Side-chain replacements in a minibinder against GABA type A receptor associated protein like 1

The target, GABA type A receptor associated protein like 1, has the sequence: MKFQYKEDHPFEYRKKEGEKIRKKYPDRVPVIVEKAPKARVPDLDKRKYLVPSDLTVGQFYFLIRKRIHLRPEDALFFFVNNTIPPTSATMGQLYEDNHEEDYFLYVAYSDESVYGDIMVPTPVATVDPRPRHLDGALLRLENDRGRA

The starting design is a minibinder of 70 residues: SRLEEAMRTAKLLLDTLVLDDEDFDEVDKEEVISIVMDYFSGLPEEEKRILKEFVIEEAERMEEELRREQ

Backbone model:
Amino acid sequence: MKFQYKEDHPFEYRKKEGEKIRKKYPDRVPVIVEKAPKARVPDLDKRKYLVPSDLTVGQFYFLIRKRIHLRPEDALFFFVNNTIPPTSATMGQLYEDNHEEDYFLYVAYSDESVYGDIMVPTPVATVDPRPRHLDGALLRLENDRGRA
Amino acid sequence: SRLEEAMRTAKLLLDTLVLDDEDFDEVDKEEVISIVMDYFSGLPEEEKRILKEFVIEEAERMEEELRREQ
């Protein structure tokens, strides 16, 4: 996946910063959030986040929705390493499984389940054991996408 | 309880830092209120009021702690 943050900063700079952040804030994880190519959603004004490990992906999803000023009916998807992460995971779990060698987690967002021109494989259903109704973000997204 | 979950979520959101290259900034308390009101929209109105007051008080507590650490 392509991120402007990597184009703006060489690997050694990013790794040094990531290591410093992780040492100073061990209960938080550094995350880069950028718009996916060809997505029809606003850009974020700020792309670098230091997120508590216990925050869920679904809760972080609501933070990003607010920062890009989406309406309740607008769809939003996250992409991490060419997959859509389960909203029930914590950001700490997502980070441990997916951080890059510079110690950053890279998250792209889009209005469609497509990264650029490529359909993104969805996670296997067995990776999210919780009922969706316990996560308000998931419920609202499904209603928006599956409109009856 | 659902209110206790909302309060925990609000604390986590308040603990989120937004970086502008080399500087950290905080998630604004009004932004946190907006997020948790949407995420926990099913709460009774009295509990929503309690949650809003909690966010304001917690944000002020965190600001005071940052001043003492600097």

The site on the target spans strand residues R28 and K48 to P52, helical residues Q59, F60, F62, L63, K66 and R67, and loop residues K46, D54, L55 and H69. It thus combines hydrophobic surface with many basic side chains. The binder meets it with its first two helices and the loop between them.

None of these binders has been made or assayed, and all structures and effects on binding are predictions. Each step applies one or more replacements to the template, the best design so far, and is judged against it. Replacements always refer to the binder.

1. D20S replaces an aspartate at the end of helix 1 that only grazes target K46. The replacement is predicted to improve binding and enters the template. The serine rests against target K46 and the pose shifts: binder L13 moves from target L55 to L63, binder T16 gains target L55 and F60, and binder T9 loses target Q59. A small, neutral residue may let the helix settle better onto the hydrophobic surface.

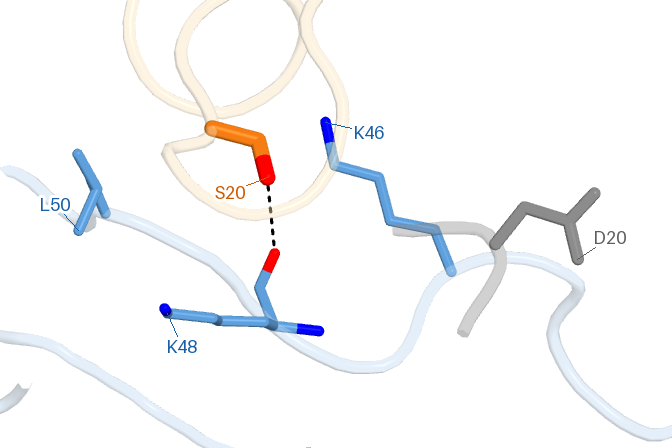
D20S beside target K46, K48 and L50, with the old binder laid onto the new pose, the old side chain in gray, the new in orange and target residues in blue. In every panel, a dashed line is a polar contact in that particular model; some don't hold up in repeat predictions, and the text doesn't count them.

2. R2M changes a helix 1 residue with no lasting target contact, and D21L a loop aspartate lying against target K48, near the like charge of target E17. Predicted binding is essentially unchanged, and the template stays. In a shifted pose, M2 reaches target A148 and L21 meets target K48, Y49 and L50. Trading a possible repulsion for nonpolar contact brings no evident net benefit.

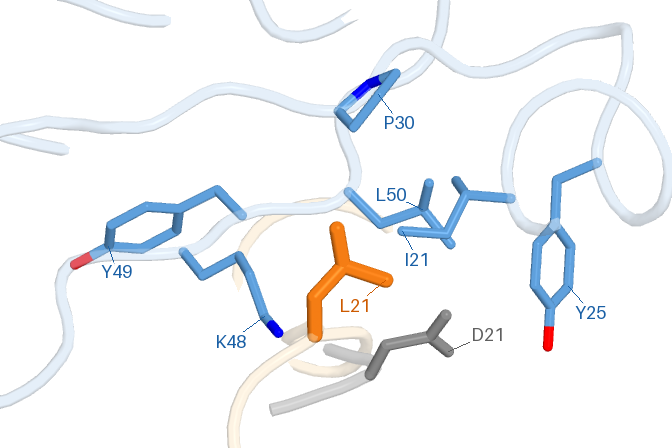
D21L among target I21, Y25, K48, Y49 and L50.

3. R8E reverses a charge in helix 1 that has no steady target partner, while D38E lengthens a helix 2 residue salt-bridged to target K66. The pair is far inferior by the score and is dropped. E38 keeps the bridge and touches target F62, but the pose shifts and the contact changes of step 1 at binder T9, L13 and T16 are reversed. That reversal may explain the loss, though either replacement could cause it.

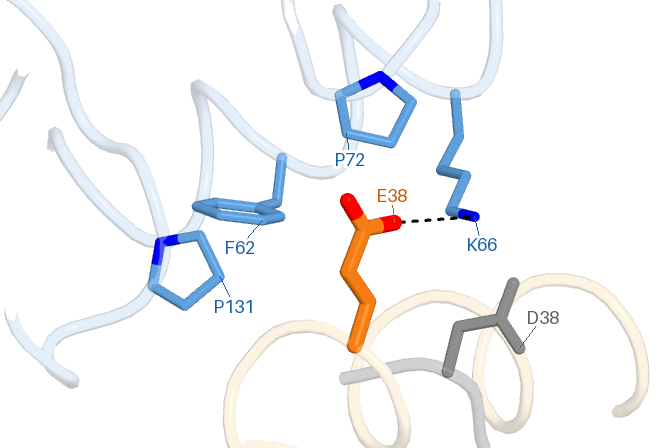
D38E with target F62, K66, P72 and P131.

4. L13M alters a helix 1 leucine in contact with target L63. The variant is about level with the template and is not retained. Methionine keeps that contact and adds target Q59, while binder D38 gains target F62. The flexible hydrophobic chain appears to fit, without a clear advantage in this background.

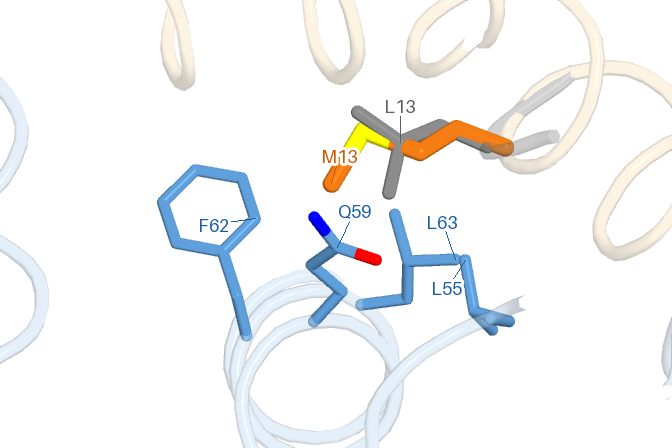
L13M facing target L55, Q59, F62 and L63.

5. D15M replaces a helix 1 aspartate that forms a salt bridge with target R28 and touches target P52; E63L changes a helix 3 residue outside the interface. Together they are superior by the score, and both are carried forward. M15 lies along target R28 and P52, and binder E22 gains a salt bridge to target K48. Nonpolar contact with the proline ring and arginine stem may be worth more than the former ion pair, although a contribution from E63L cannot be excluded.

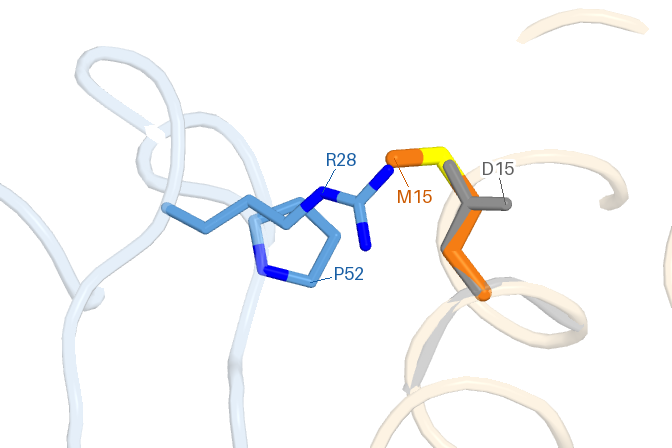
D15M next to target R28 and P52.

6. L13M, at the leucine touching target L63, now comes with F24P, at a loop position that has no stable target contact in this template. This combination is predicted to improve binding and becomes the template. M13 again spans target Q59 and L63, P24 stays off the target, and the bridge from binder E22 to target K48 is lost. Since L13M alone is neutral in step 4, proline may help by restricting the loop, but the background has also changed.

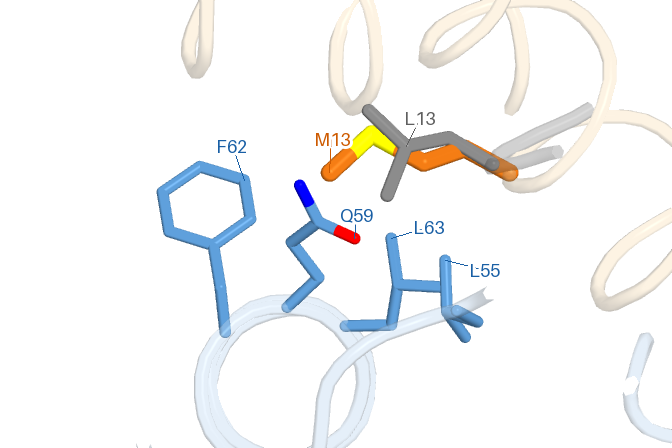
L13M surrounded by target L55, Q59, F62 and L63.

7. Y39F removes the hydroxyl from a helix 2 tyrosine resting on target Q59 and F62. There is no appreciable change by the score, so tyrosine remains. Phenylalanine keeps both partners, suggesting that the ring supplies the contact and the hydroxyl is dispensable.

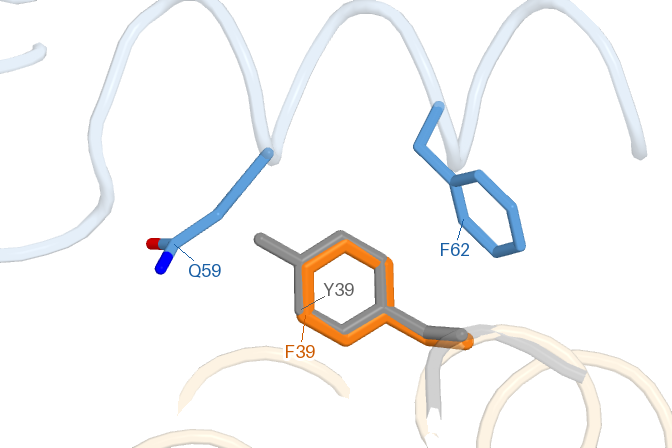
Y39F against target Q59 and F62.

8. T9Y enlarges a helix 1 residue that just brushes target Q59, and M13Q puts an amide in place of the methionine on target Q59 and L63. These replacements are predicted to impair binding severely and are discarded. The variant cannot be placed reliably on the target, so its contacts offer no explanation. Lost hydrophobicity at position 13 and crowding at position 9 are both plausible.

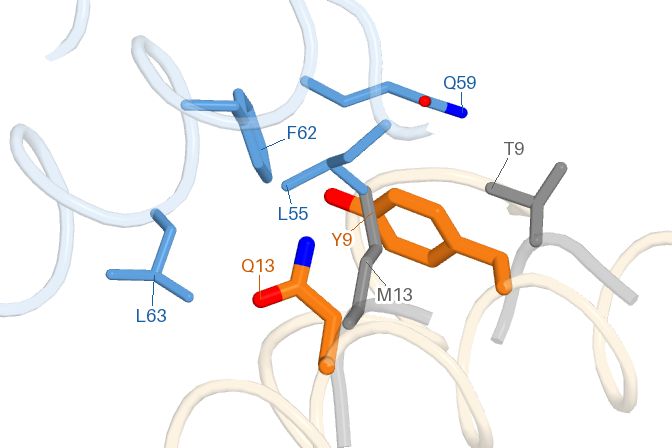
M13Q and T9Y with target L55, Q59, F62 and L63.

9. D21N and E22G remove two loop charges, the first lying against target K46 and the second only skimming target K48. Predicted binding holds about steady, and the template stands. N21 keeps a marginal contact with target K46 and G22 has no steady partner, while binder E26 forms a salt bridge to that lysine. The neighboring acid may compensate for those removed.

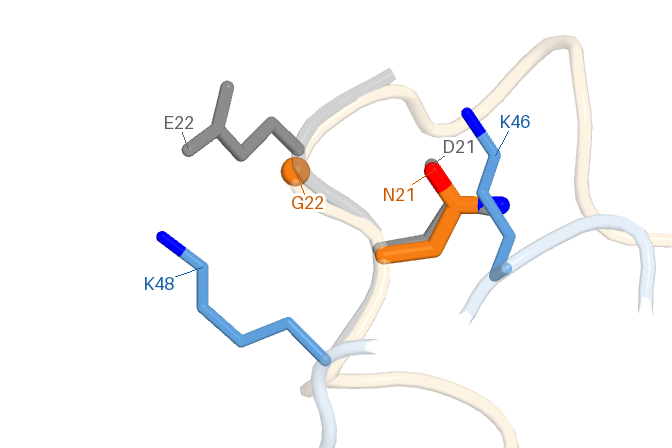
D21N and E22G near target K46 and K48.

10. M15W and L19W place tryptophans in helix 1, where M15 contacts target R28 and P52 and L19 lightly touches target R28 and L50. The result is neither superior nor inferior by the score and is not adopted. In a shifted pose, W15 adds target Y25 and L50, with a hydrogen bond to the latter's backbone. W19 covers target K48, Y49 and L50, and its backbone bonds to target K46. New salt bridges also form, but binder S20 loses its contact with target Y49 and its hydrogen bond to target L50, which may offset the gains.

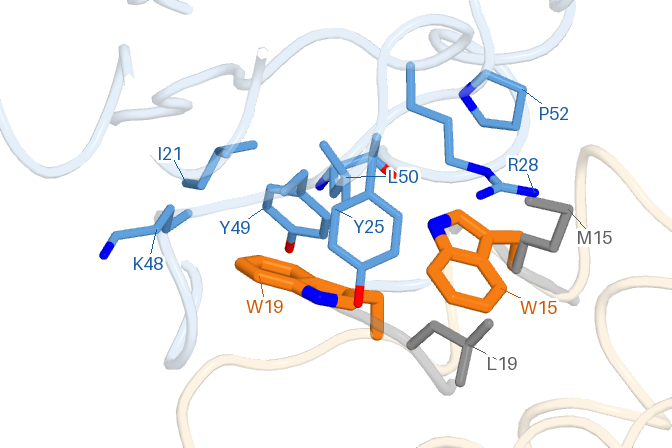
M15W and L19W among target Y25, R28, K48, Y49, L50 and P52.

11. E47D and E53P alter helix 3 glutamates that make no persistent contact with the target. The prediction hardly moves, and neither is kept. Both new residues also stay clear of the interface, which may be why even a proline, usually disruptive in a helix, is tolerated.

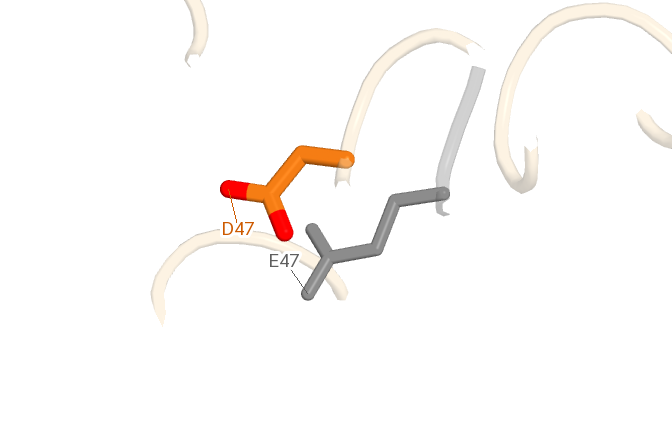
E47D, with no target residue close enough to be drawn.

12. T9E adds a charge where threonine grazes target Q59, and T16I enlarges a helix 1 residue seated on target F60 and L63. By the score the variant is markedly inferior, leaving the template unchanged. E9 still scarcely reaches target Q59, whereas I16 adds target V51, P52 and L55. These contacts do not explain the loss, though isoleucine may be too bulky here, or glutamate unfavorable at position 9.

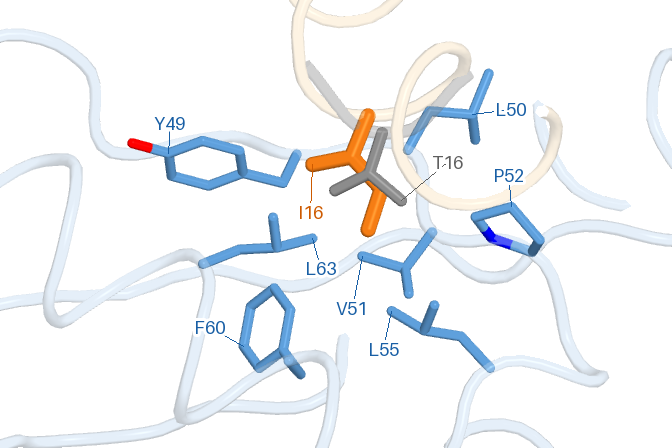
T16I amid target V51, P52, L55, F60 and L63.

13. T16V exchanges hydroxyl for methyl in the threonine on target F60 and L63, and D21E extends the aspartate beside target K46. The effect on predicted binding is negligible, and the template is retained. V16 adds target V51, and E21 adds a salt bridge to target R67. Valine is close to threonine in size and shape, which probably lets it fit.

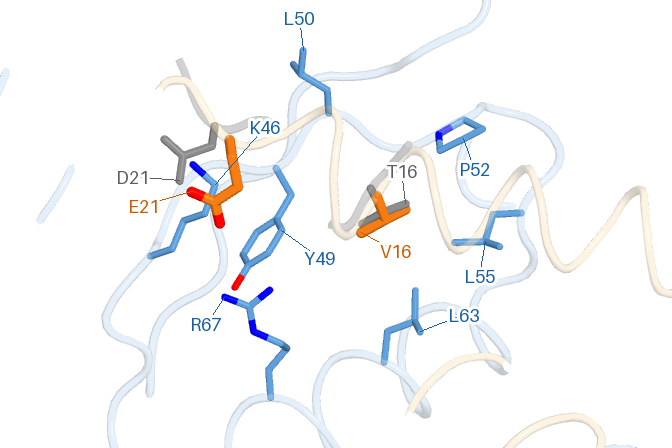
T16V and D21E with target K46, Y49, L55, L63 and R67.

14. S20V replaces a serine that, in this template, touches target Y49, hydrogen-bonds to the backbone of target L50 and bonds through its own backbone to target K46. Y39Q removes the ring on target Q59 and F62. The pair is predicted to impair binding greatly and is set aside. As the pose shifts, V20 contacts only target L50, without either hydrogen bond; Q39 keeps target F62 and makes a backbone hydrogen bond to target H133. Binder positions 13 and 39 both lose target Q59. Loss of the serine's bonds, the aromatic ring or both may be responsible.

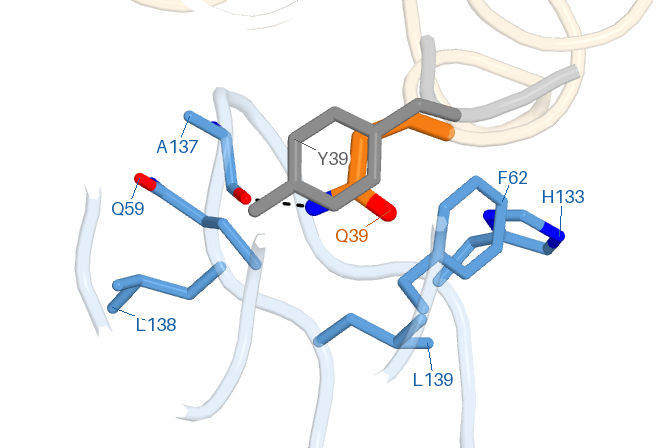
Y39Q near target Q59, F62 and H133.

15. L17Y changes a helix 1 leucine lying on target L63 and R67, and L19I one in slight contact with target R28 and L50. This design is far inferior by the score and goes no further. Y17 keeps both partners and hydrogen-bonds to the backbone of target L63, I19 meets target R28, and binder D38 no longer lies snugly against target K66. The larger ring may disturb helix 2, or the β-branched isoleucine may strain helix 1.

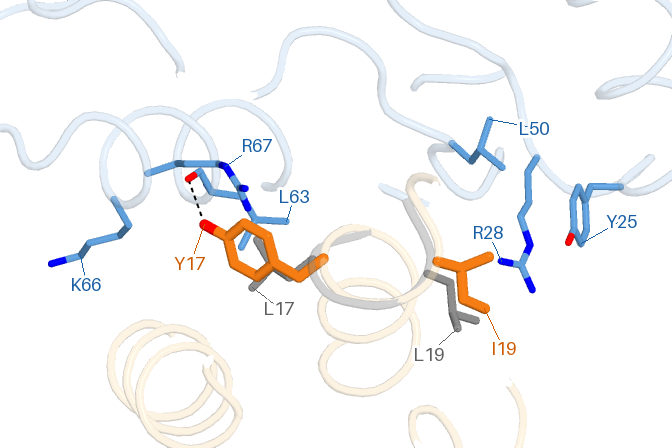
L17Y and L19I with target R28, L50, L63, K66 and R67.

16. L19Q replaces the leucine at the fringe of target R28 and L50, and D21Y the aspartate against target K46. Binding is predicted to be much the same, so neither enters the template. Q19 hydrogen-bonds to target R28, and Y21 to target R67 while still touching target K46. Such bonds may gain little because they replace bonds to water.

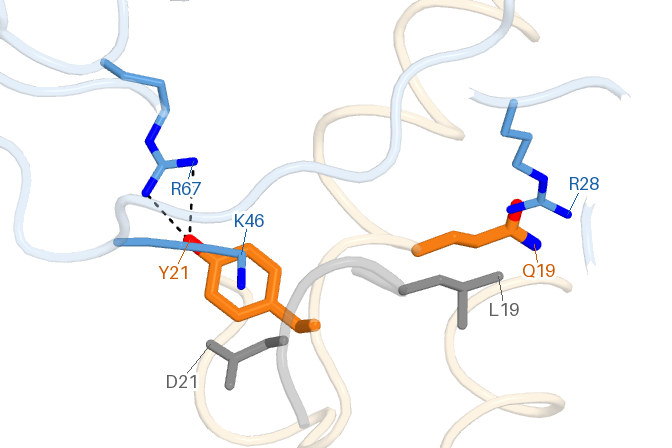
D21Y and L19Q beside target R28, K46 and R67.

The best design is the template from step 6, which carries L13M, D15M, D20S, F24P and E63L. It is far superior to the start by the score, and its interface is predicted with confidence.

Its sequence is: SRLEEAMRTAKLMLMTLVLSDEDPDEVDKEEVISIVMDYFSGLPEEEKRILKEFVIEEAERMLEELRREQ

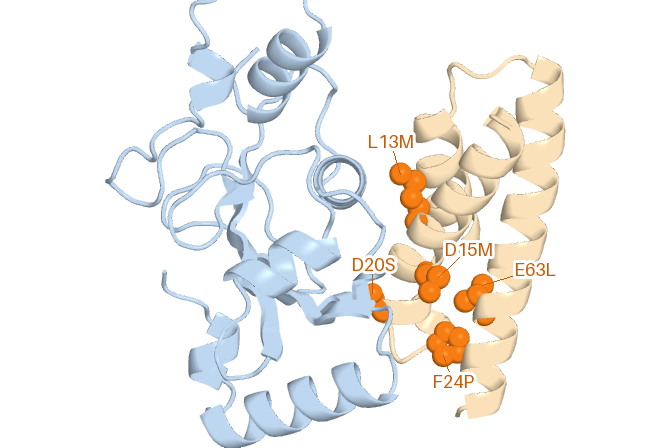
The whole final complex, with the target in pale blue, the binder in pale orange and side chains that differ from the start as orange spheres.

The predictions favor a binder whose first helix presents a largely nonpolar face: L12 on target P52, D54 and L55; M13 on target Q59 and L63; M15 on target R28 and P52; T16 on target F60 and L63; and L17 on target L63 and R67. At position 20 they favor a small hydrogen-bonding residue beside the target strand, and serine there is the only replacement predicted to help on its own. Helix 2 sets hydrophobic I35 and acidic D38 against target K66, and an aromatic ring at position 39, tyrosine or phenylalanine, against target Q59 and F62. Binder position 16 tolerates valine and position 21 accepts varied side chains, but extra contacts around the loop bring no reliable predicted gain.

The changes to avoid are known only in pairs: R8E with D38E, T9Y with M13Q, T9E with T16I, S20V with Y39Q, and L17Y with L19I. Read cautiously, they favor leaving binder positions 8, 9 and 38 alone, keeping position 13 hydrophobic, adding no bulk at 16 or 17, and preserving the serine at 20 and the ring at 39.